Swapping residues on a minibinder for a DUF952 domain-containing protein

Target, a DUF952 domain-containing protein from Pseudomonadota: MDSRIKYIYKILSLSEWNEAITTNRIITELDKKDGFIHLSTAKQLSATLALYFSNDQEVMLLRILSKSLKDNLIYEAPDSQKRSGKFPHFYGKLKKSHVEKTWLLKRSAFEVPNNILLEAEAE
Starting binder, 84 residues: NNDSKLELGEGETVVQKIIKIPAFIARNYEYLQSEEAKEYIVELYFLVLELDDPDLTKKERKKLAKKARKVIKKLEKLIEEAKQ

The predicted pose of the binder on its target:
């Protein structure tokens, strides 16, 4: 990544989102296991949905200003055979105050709103 | 008809390709519910992301594009079989 991406994204199941509201910590079991918060760029969202959320009927999509994560946002290759490229990993505590915008996505075959993707291309 | 086919142009950006794939899946959703179809969908998205790598050689890009077209053909076959 040669340029800074303005927005970074977290996808949560509804139960994960409800827990995050209560605890003020946006964190999944996979995040706890791996020791960092898994995030996605806009271009990566459909892949993330297909890989990890294929059985969910609804998910929450969270938009985060990448600069609010400062130096703790690192792009790293996963050790997984099913994932390629570098994914954003946040080595810090992700809280509700980091969330700039949310969407409830209803799953009709892994759709991401086109405006999110088009904004990413224009940036 | 065009609804059961997916065409990805080599001149298209990654975002243009990523927009087309969800639309294709959405219009064929009822035919793509098998675990096999879901696995091909994941494979397709990651192949498209790999094609976004600016450091790919011409040979590597051709190989990835060919692999993506094979995955698309498998999805199209699954759709046609499910329509029967």
């Amino acid at each position: 990544m040669d340029s800074r991406i303005k927005y970074i994204y977290k996808i949560l199941s509804l139960s994960e989102w409800n827990e995050a509201i209560t605890t003020n910590r946006i964190i999944t079991e996979l995040d706890k296991k791996d020791g960092f918060i898994h995030l996605s760029t806009a271009k990566q969202l459909s892949a993330t949905l297909a890989l990890y959320f294929s059985n969910d009927q609804e998910v929450m999509l969270l938009r985060i200003l990448s600069k609010s994560l400062k130096d703790n946002l690192i792009y790293e290759a996963p050790d997984s055979q099913k994932r390629s490229g570098k994914f954003p990993h946040f080595y810090g505590k992700l809280k509700k105050s980091h969330v700039e915008k949310t969407w409830l996505l209803k799953r009709s075959a892994f759709e991401v709103p086109n405006n999110i993707l088009l904004e990413a291309e224009a940036e | 008809n065009n609804d059961s086919k997916l065409e990805l142009g080599e001149g298209e950006t990654v975002v243009q390709k990523i927009i087309k794939i969800p639309a294709f899946i959405a219009r064929n959703y009822e035919y793509l519910q098998s675990e096999e179809a879901k696995e091909y969908i994941v494979e397709l998205y990651f192949l498209v992301l790999e094609l976004d790598d600016p450091d790919l050689t011409k040979k590597e890009r051709k190989k990835l594009a060919k692999k993506a077209r094979k995955v698309i053909k498998k999805l199209e076959k699954l759709i046609e079989e499910a329509k029967q």

Structures and binding effects alike come from computation, not from any laboratory measurement.

1. Q: Binder L49 sits on helix 2, packed against target K43 and Q44. What does a swap from L to M at position 49 do? A: The mutant ranks far worse, and the running best stays as it is. The model no longer settles on a dependable placement for the binder, so there are no new contacts to read. M is also hydrophobic, so greasiness alone does not seem to be enough here; the shape of L probably matters too.

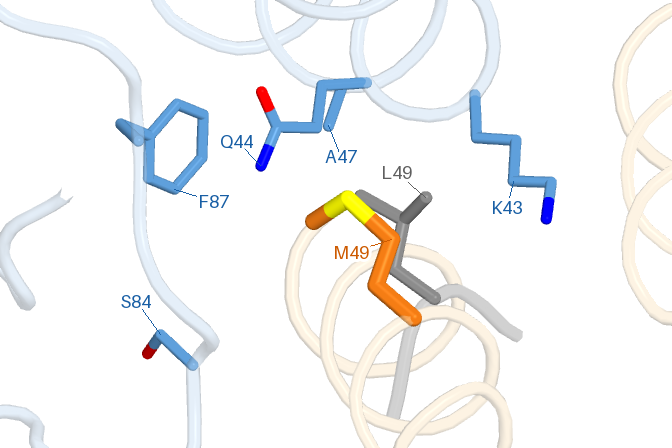
Close-up of L to M at position 49, with the old side chain gray, the new one orange and target residues K43, Q44, A47, S84 and F87 blue. These views use one predicted model apiece and draw its polar contacts as dashes; the text counts only contacts that most of the models share.

2. Q: Binder I19, on helix 1, packs against target L117 and L118. What follows from I to M at position 19? A: Predicted binding is essentially unchanged, and the swap is not carried forward. M19 still packs on target L117, but exchanges L118 for N114. One hydrophobic side chain probably does the job of the other on this mostly greasy patch.

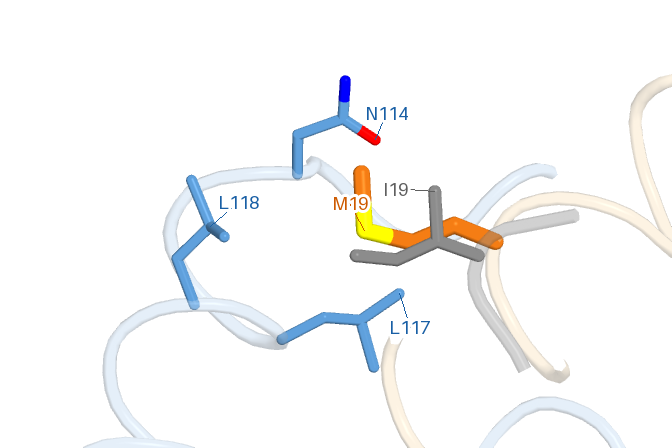
Close-up of I to M at position 19, with target residues N114, L117 and L118.

3. Q: Binder F46, on helix 2, lies against target A47, L51, K82, R83 and S84. Two of those are positively charged, so could a negative side chain work? The swap is F to E at position 46. A: The modelled interface deteriorates greatly, and the running best keeps F46. The predicted pose becomes unreliable. E could in principle attract K82 or R83, but it gives up the aromatic bulk that covers A47 and L51, which is the likelier reason for the drop.

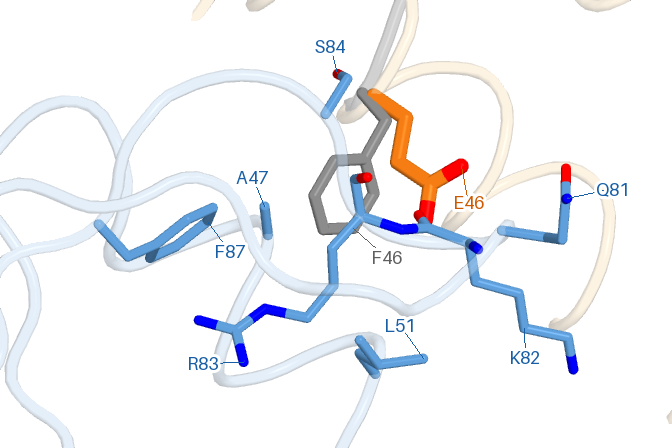
Close-up of F to E at position 46, laid onto the earlier design's pose, with target residues A47, L51, Q81, K82, R83, S84 and F87.

4. Q: Back at position 49, the running best still has L packed on target K43 and Q44. What if L becomes I, its isomer? A: This mutant is predicted to bind worse, though the drop is smaller than with M, and L49 stays. I49 keeps Q44 but loses K43. Elsewhere, binder T13 loses its H-bond to target E121, and binder I18 no longer packs on target L117. I has the same size and greasiness as L, so its different branching is a plausible cause.

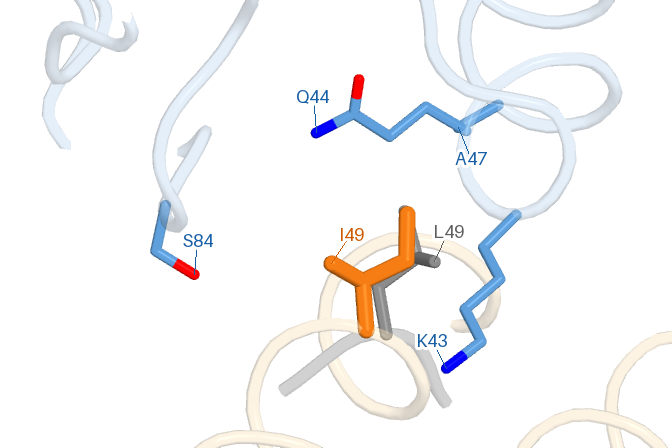
Close-up of L to I at position 49, with target residues K43, Q44, A47 and S84.

5. Q: Two swaps come together: V to D at position 15 and F to M at position 46. Binder V15, on helix 1, packs on target K43, L117 and E121; F46 covers A47, L51, K82, R83 and S84. How does the pair fare? A: It ranks far worse, and neither swap is kept. The modelled pose is not dependable. D15 would bring a negative charge near target E121 and L117, while M46 lacks an aromatic ring. Either could hurt, and this mutant cannot say which does.

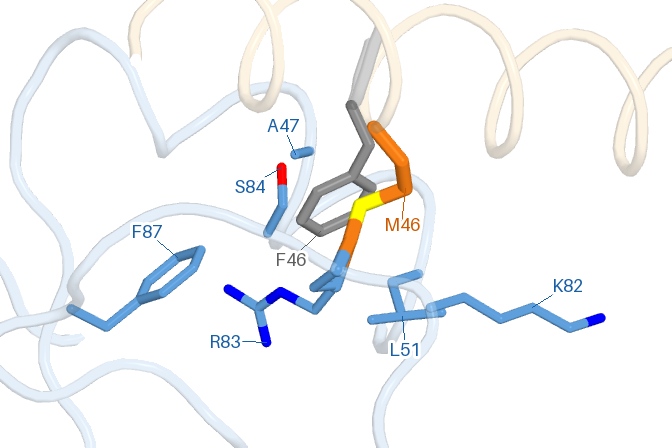
Close-up of F to M at position 46, with target residues A47, L51, K82, R83, S84 and F87.

6. Q: Binder L51 is on helix 2 but has no steady contact with the target. Can L to M at position 51 matter? A: Yes: the mutant ranks better, and M51 joins the running best. M51 does not touch the target either. The changes appear at its neighbours on helix 2, where K38 now packs on target S54 and D52 packs on target K43. The effect may be indirect, but the contacts do not show how.

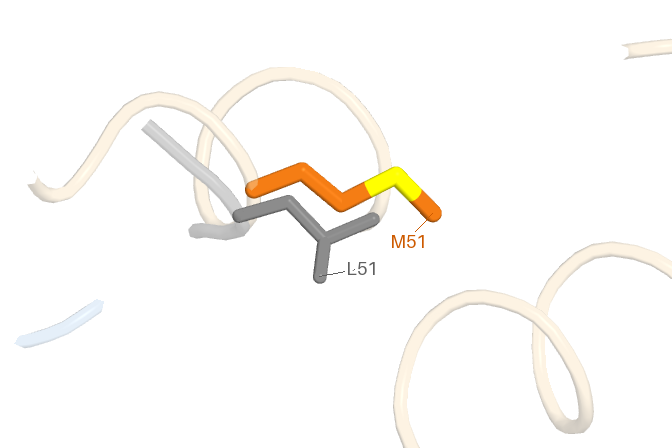
Close-up of L to M at position 51, where no target residue is close enough to be drawn.

7. Q: Next come K to V at position 38 and Y to F at position 45, both on helix 2. In the running best, K38 packs on target S54 and H-bonds to N55, while Y45 packs on S46, A47 and A50. What does the pair do? A: Predicted binding is greatly reduced, and both swaps are dropped. The pose is no longer trustworthy. V38 cannot make the side-chain H-bond to N55, and F45 lacks the hydroxyl of Y. Both are losses of polarity, but their shares cannot be separated.

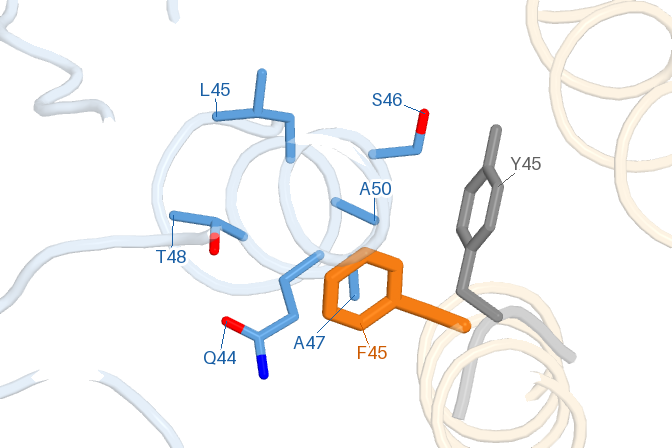
Close-up of Y to F at position 45, laid onto the earlier design's pose, with target residues Q44, L45, S46, A47, T48 and A50.

8. Q: Binder I18, on helix 1, packs on target K43 and L117; E60, on helix 3, has no steady target contact. What happens with I to V at position 18 plus E to N at position 60? A: The pair ranks worse, and the running best is unchanged. V18 only grazes K43, S46 and L117, and binder P22 loses its packing on target E111. N60 stays clear of the target, as E60 did. The shorter V may fill the site less well, though the mutant does not isolate it.

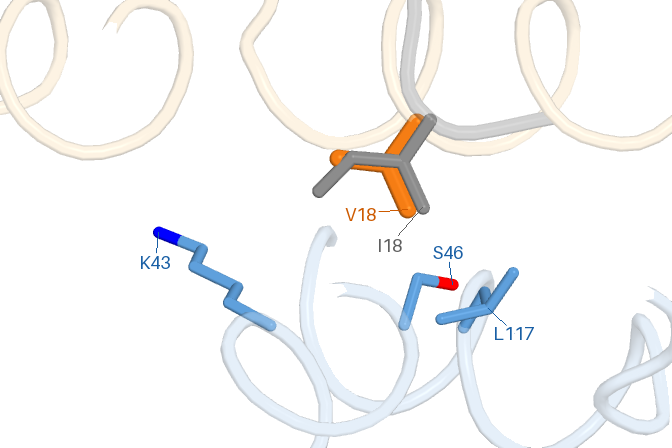
Close-up of I to V at position 18, with target residues K43, S46 and L117.

9. Q: Binder T13, in a loop, H-bonds to and packs on target E121; P22, on helix 1, packs on target E111. What do T to D at position 13 and P to N at position 22 do together? A: The modelled interface improves greatly, and both swaps join M51 in the running best. N22 H-bonds to target S46, a polar match that P's side chain cannot offer. D13, by contrast, sits near E121 with the same negative charge, which looks unfavorable by itself. Binder F46 gains packing on S84, while D52 loses its packing on K43. The N22 H-bond is a plausible source of the gain, but the two swaps are never tested apart.

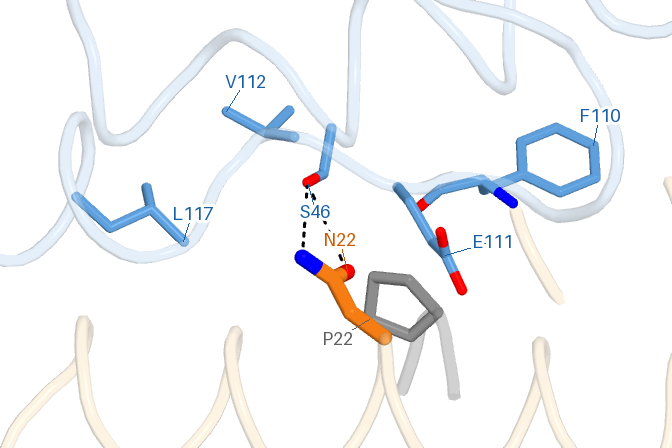
Close-up of P to N at position 22, with target residues S46, F110, E111, V112 and L117.

10. Q: L49 still packs on target K43 and Q44 in the new running best. How does L to S at position 49, a small polar replacement, compare? A: It ranks far worse, and L49 remains. S49 holds on to Q44 only, and the whole pose shifts. Binder V15 loses L117, N22 loses its H-bond to S46, and K38 loses S54. S probably offers too little hydrophobic surface to hold this spot.

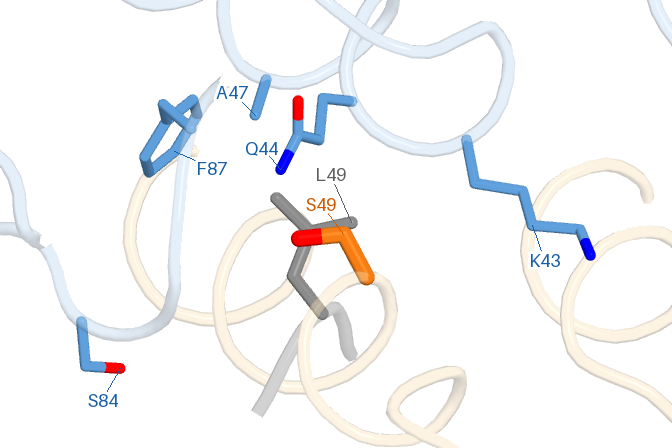
Close-up of L to S at position 49, with target residues K43, Q44, A47, S84 and F87.

11. Q: Two tyrosines change at once: Y to Q at position 29 and Y to R at position 45. Binder Y29, on helix 1, packs on target R107 and S108; Y45, on helix 2, packs on S46, A47 and A50. Does the pair hold up? A: No, this mutant is predicted to bind far worse, and both tyrosines stay. Q29 has only marginal contact with R107 and S108, and R45 loses A50. N22 gives up its H-bond to S46 for packing on E111; V15 loses K43, F46 gains R83, and D13 is no longer close to E121. Losing two aromatic rings may explain the drop, without showing which counts more.

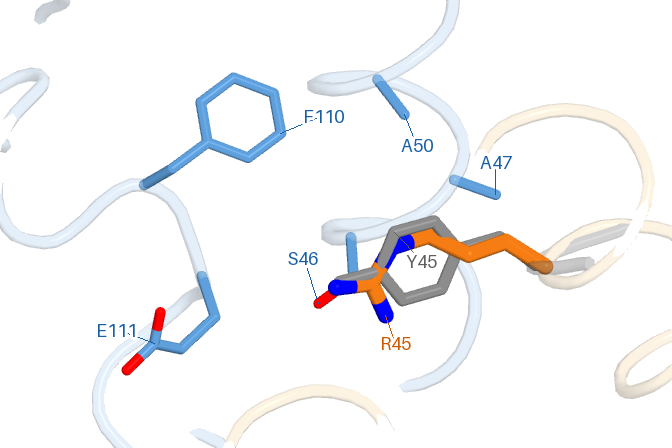
Close-up of Y to R at position 45, with target residues S46, A47, A50, F110 and E111.

12. Q: Now L to A at position 49 is joined by D to Y at position 52. Both lie on helix 2, where L49 packs on target K43 and Q44 and D52 forms a salt bridge with K43. What is the result? A: The pair ranks far worse and is not kept. A49 still touches K43 and Q44, but Y52 packs on K43 with no salt bridge. There are gains: Y45 H-bonds to the backbone of target F110, E50 H-bonds to S84, and F46 packs on R83. Against them, V15 loses both K43 and L117, and D13 moves away from E121. Less bulk at 49 and a lost charge pair at 52 are both plausible causes.

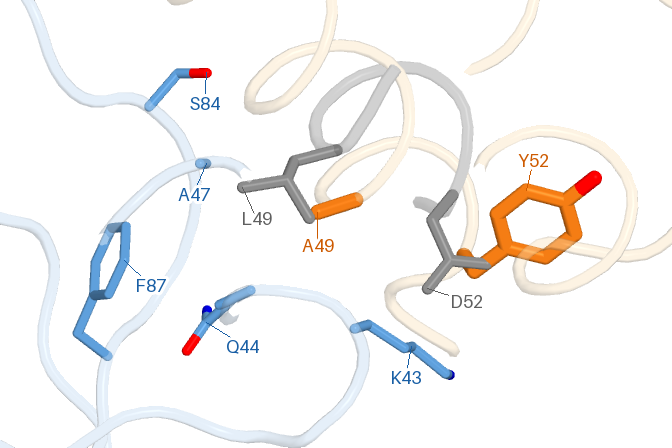
Close-up of L to A at position 49 and D to Y at position 52, with target residues K43, Q44, A47, S84 and F87.

13. Q: Y29 returns, this time alone. It packs on target R107 and S108; what does Y to D at position 29 do? A: Predicted binding stays about level, so the running best keeps Y29. D29 replaces the packing with a salt bridge to R107. Opposite charges probably make up for the lost ring.

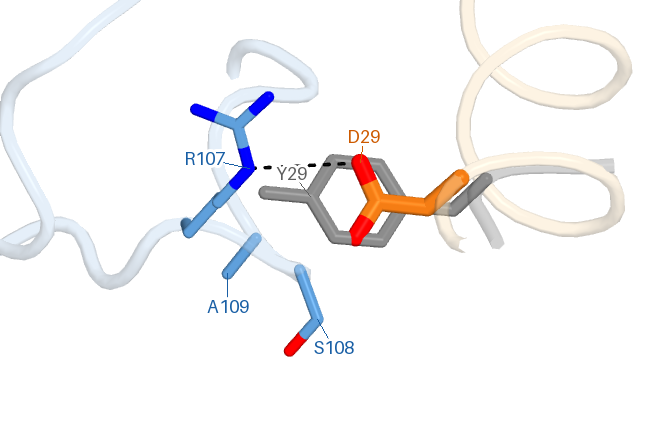
Close-up of Y to D at position 29, with target residues R107, S108 and A109.

14. Q: I to M at position 19 comes back, paired with L to R at position 49. In the running best, I19 packs on target N114 and L118, and L49 on K43 and Q44. How does the pair do? A: It ranks far worse, and neither swap is adopted. The binder's modelled placement is unreliable. M19 alone made little difference in an earlier background, so suspicion falls on R49, whose positive charge would sit near that of K43. That remains an inference.

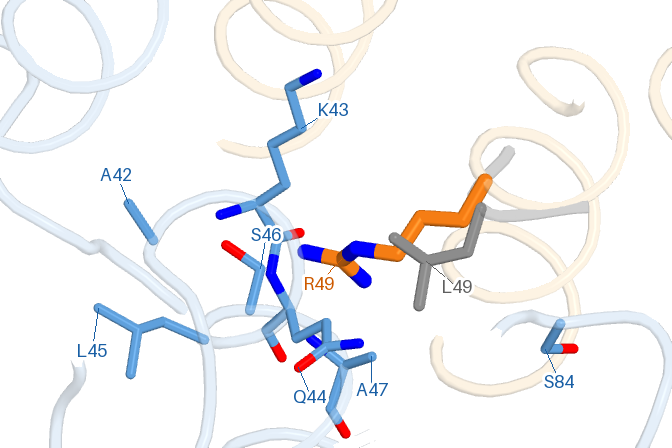
Close-up of L to R at position 49, laid onto the earlier design's pose, with target residues A42, K43, Q44, L45, S46, A47 and S84.

15. Q: Binder V14, at the start of helix 1, packs on target K43. What if V is trimmed to A at position 14? A: The mutant ranks about the same, and V14 stays. A14 hardly reaches K43, and binder I25 loses F110. In return, N22 packs on E111 and Y29 H-bonds to R107. These gains may offset the losses.

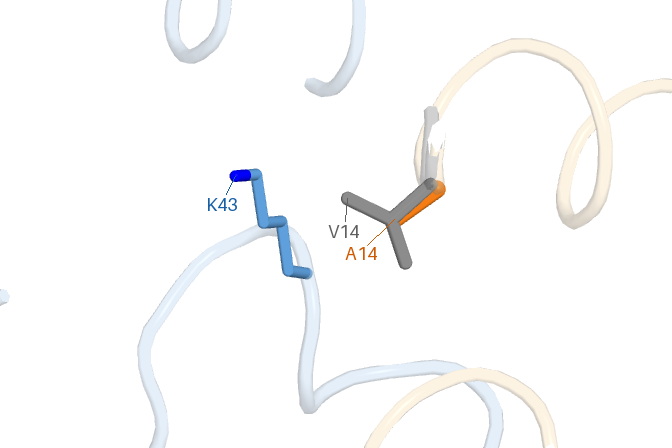
Close-up of V to A at position 14, with target residue K43.

16. Q: Binder E50, on helix 2, packs on target R83. Does E to Q at position 50, which removes the negative charge, change much? A: Hardly: predicted binding is about as before, and E50 is retained. Q50 packs on both R83 and S84. The two side chains are similar in size, so the contact may not depend on the charge.

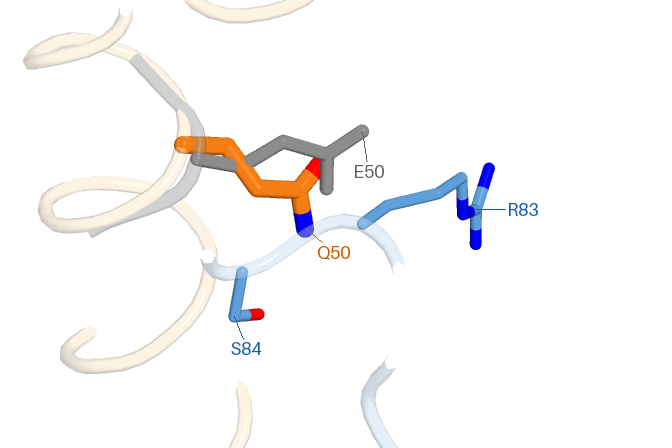
Close-up of E to Q at position 50, with target residues R83 and S84.

The overall best is therefore the mutant carrying D13, N22 and M51, which ranks far better than the starting binder.

Final binder: NNDSKLELGEGEDVVQKIIKINAFIARNYEYLQSEEAKEYIVELYFLVLEMDDPDLTKKERKKLAKKARKVIKKLEKLIEEAKQ

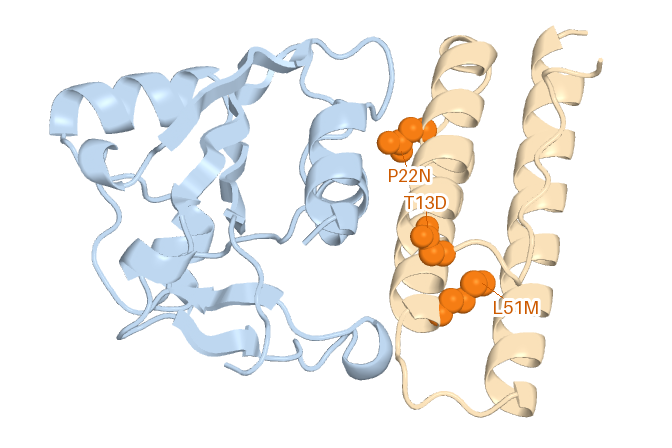
The whole final complex, target pale blue and binder pale orange, with the side chains that differ from the start as orange spheres.

What does this target want from a binder? The predictions favor a hydrophobic helix face with polar contacts around it. Position 49 is the most demanding: L is preferred beside K43 and Q44, since M, I and S each do worse alone, and A and R do worse in pairs. Position 46 calls for an aromatic F over A47 and L51; E fails alone, and M fails alongside D15.

Other preferences are less certain because swaps came together. Keeping V15, I18, K38, Y45 and D52 is the safer choice, with K38 reaching N55 and D52 pairing with K43. N22, which H-bonds to S46, arrives with D13 in the largest gain, so the credit belongs to the pair. M51 helps by itself without touching the target.

Some positions are forgiving. Position 19 accepts I or M, 14 accepts V or A, 50 accepts E or Q, and 29 accepts Y or D, the latter facing R107. The predictions advise against putting charge at position 46 or shrinking L49, and urge caution with a positive charge near K43.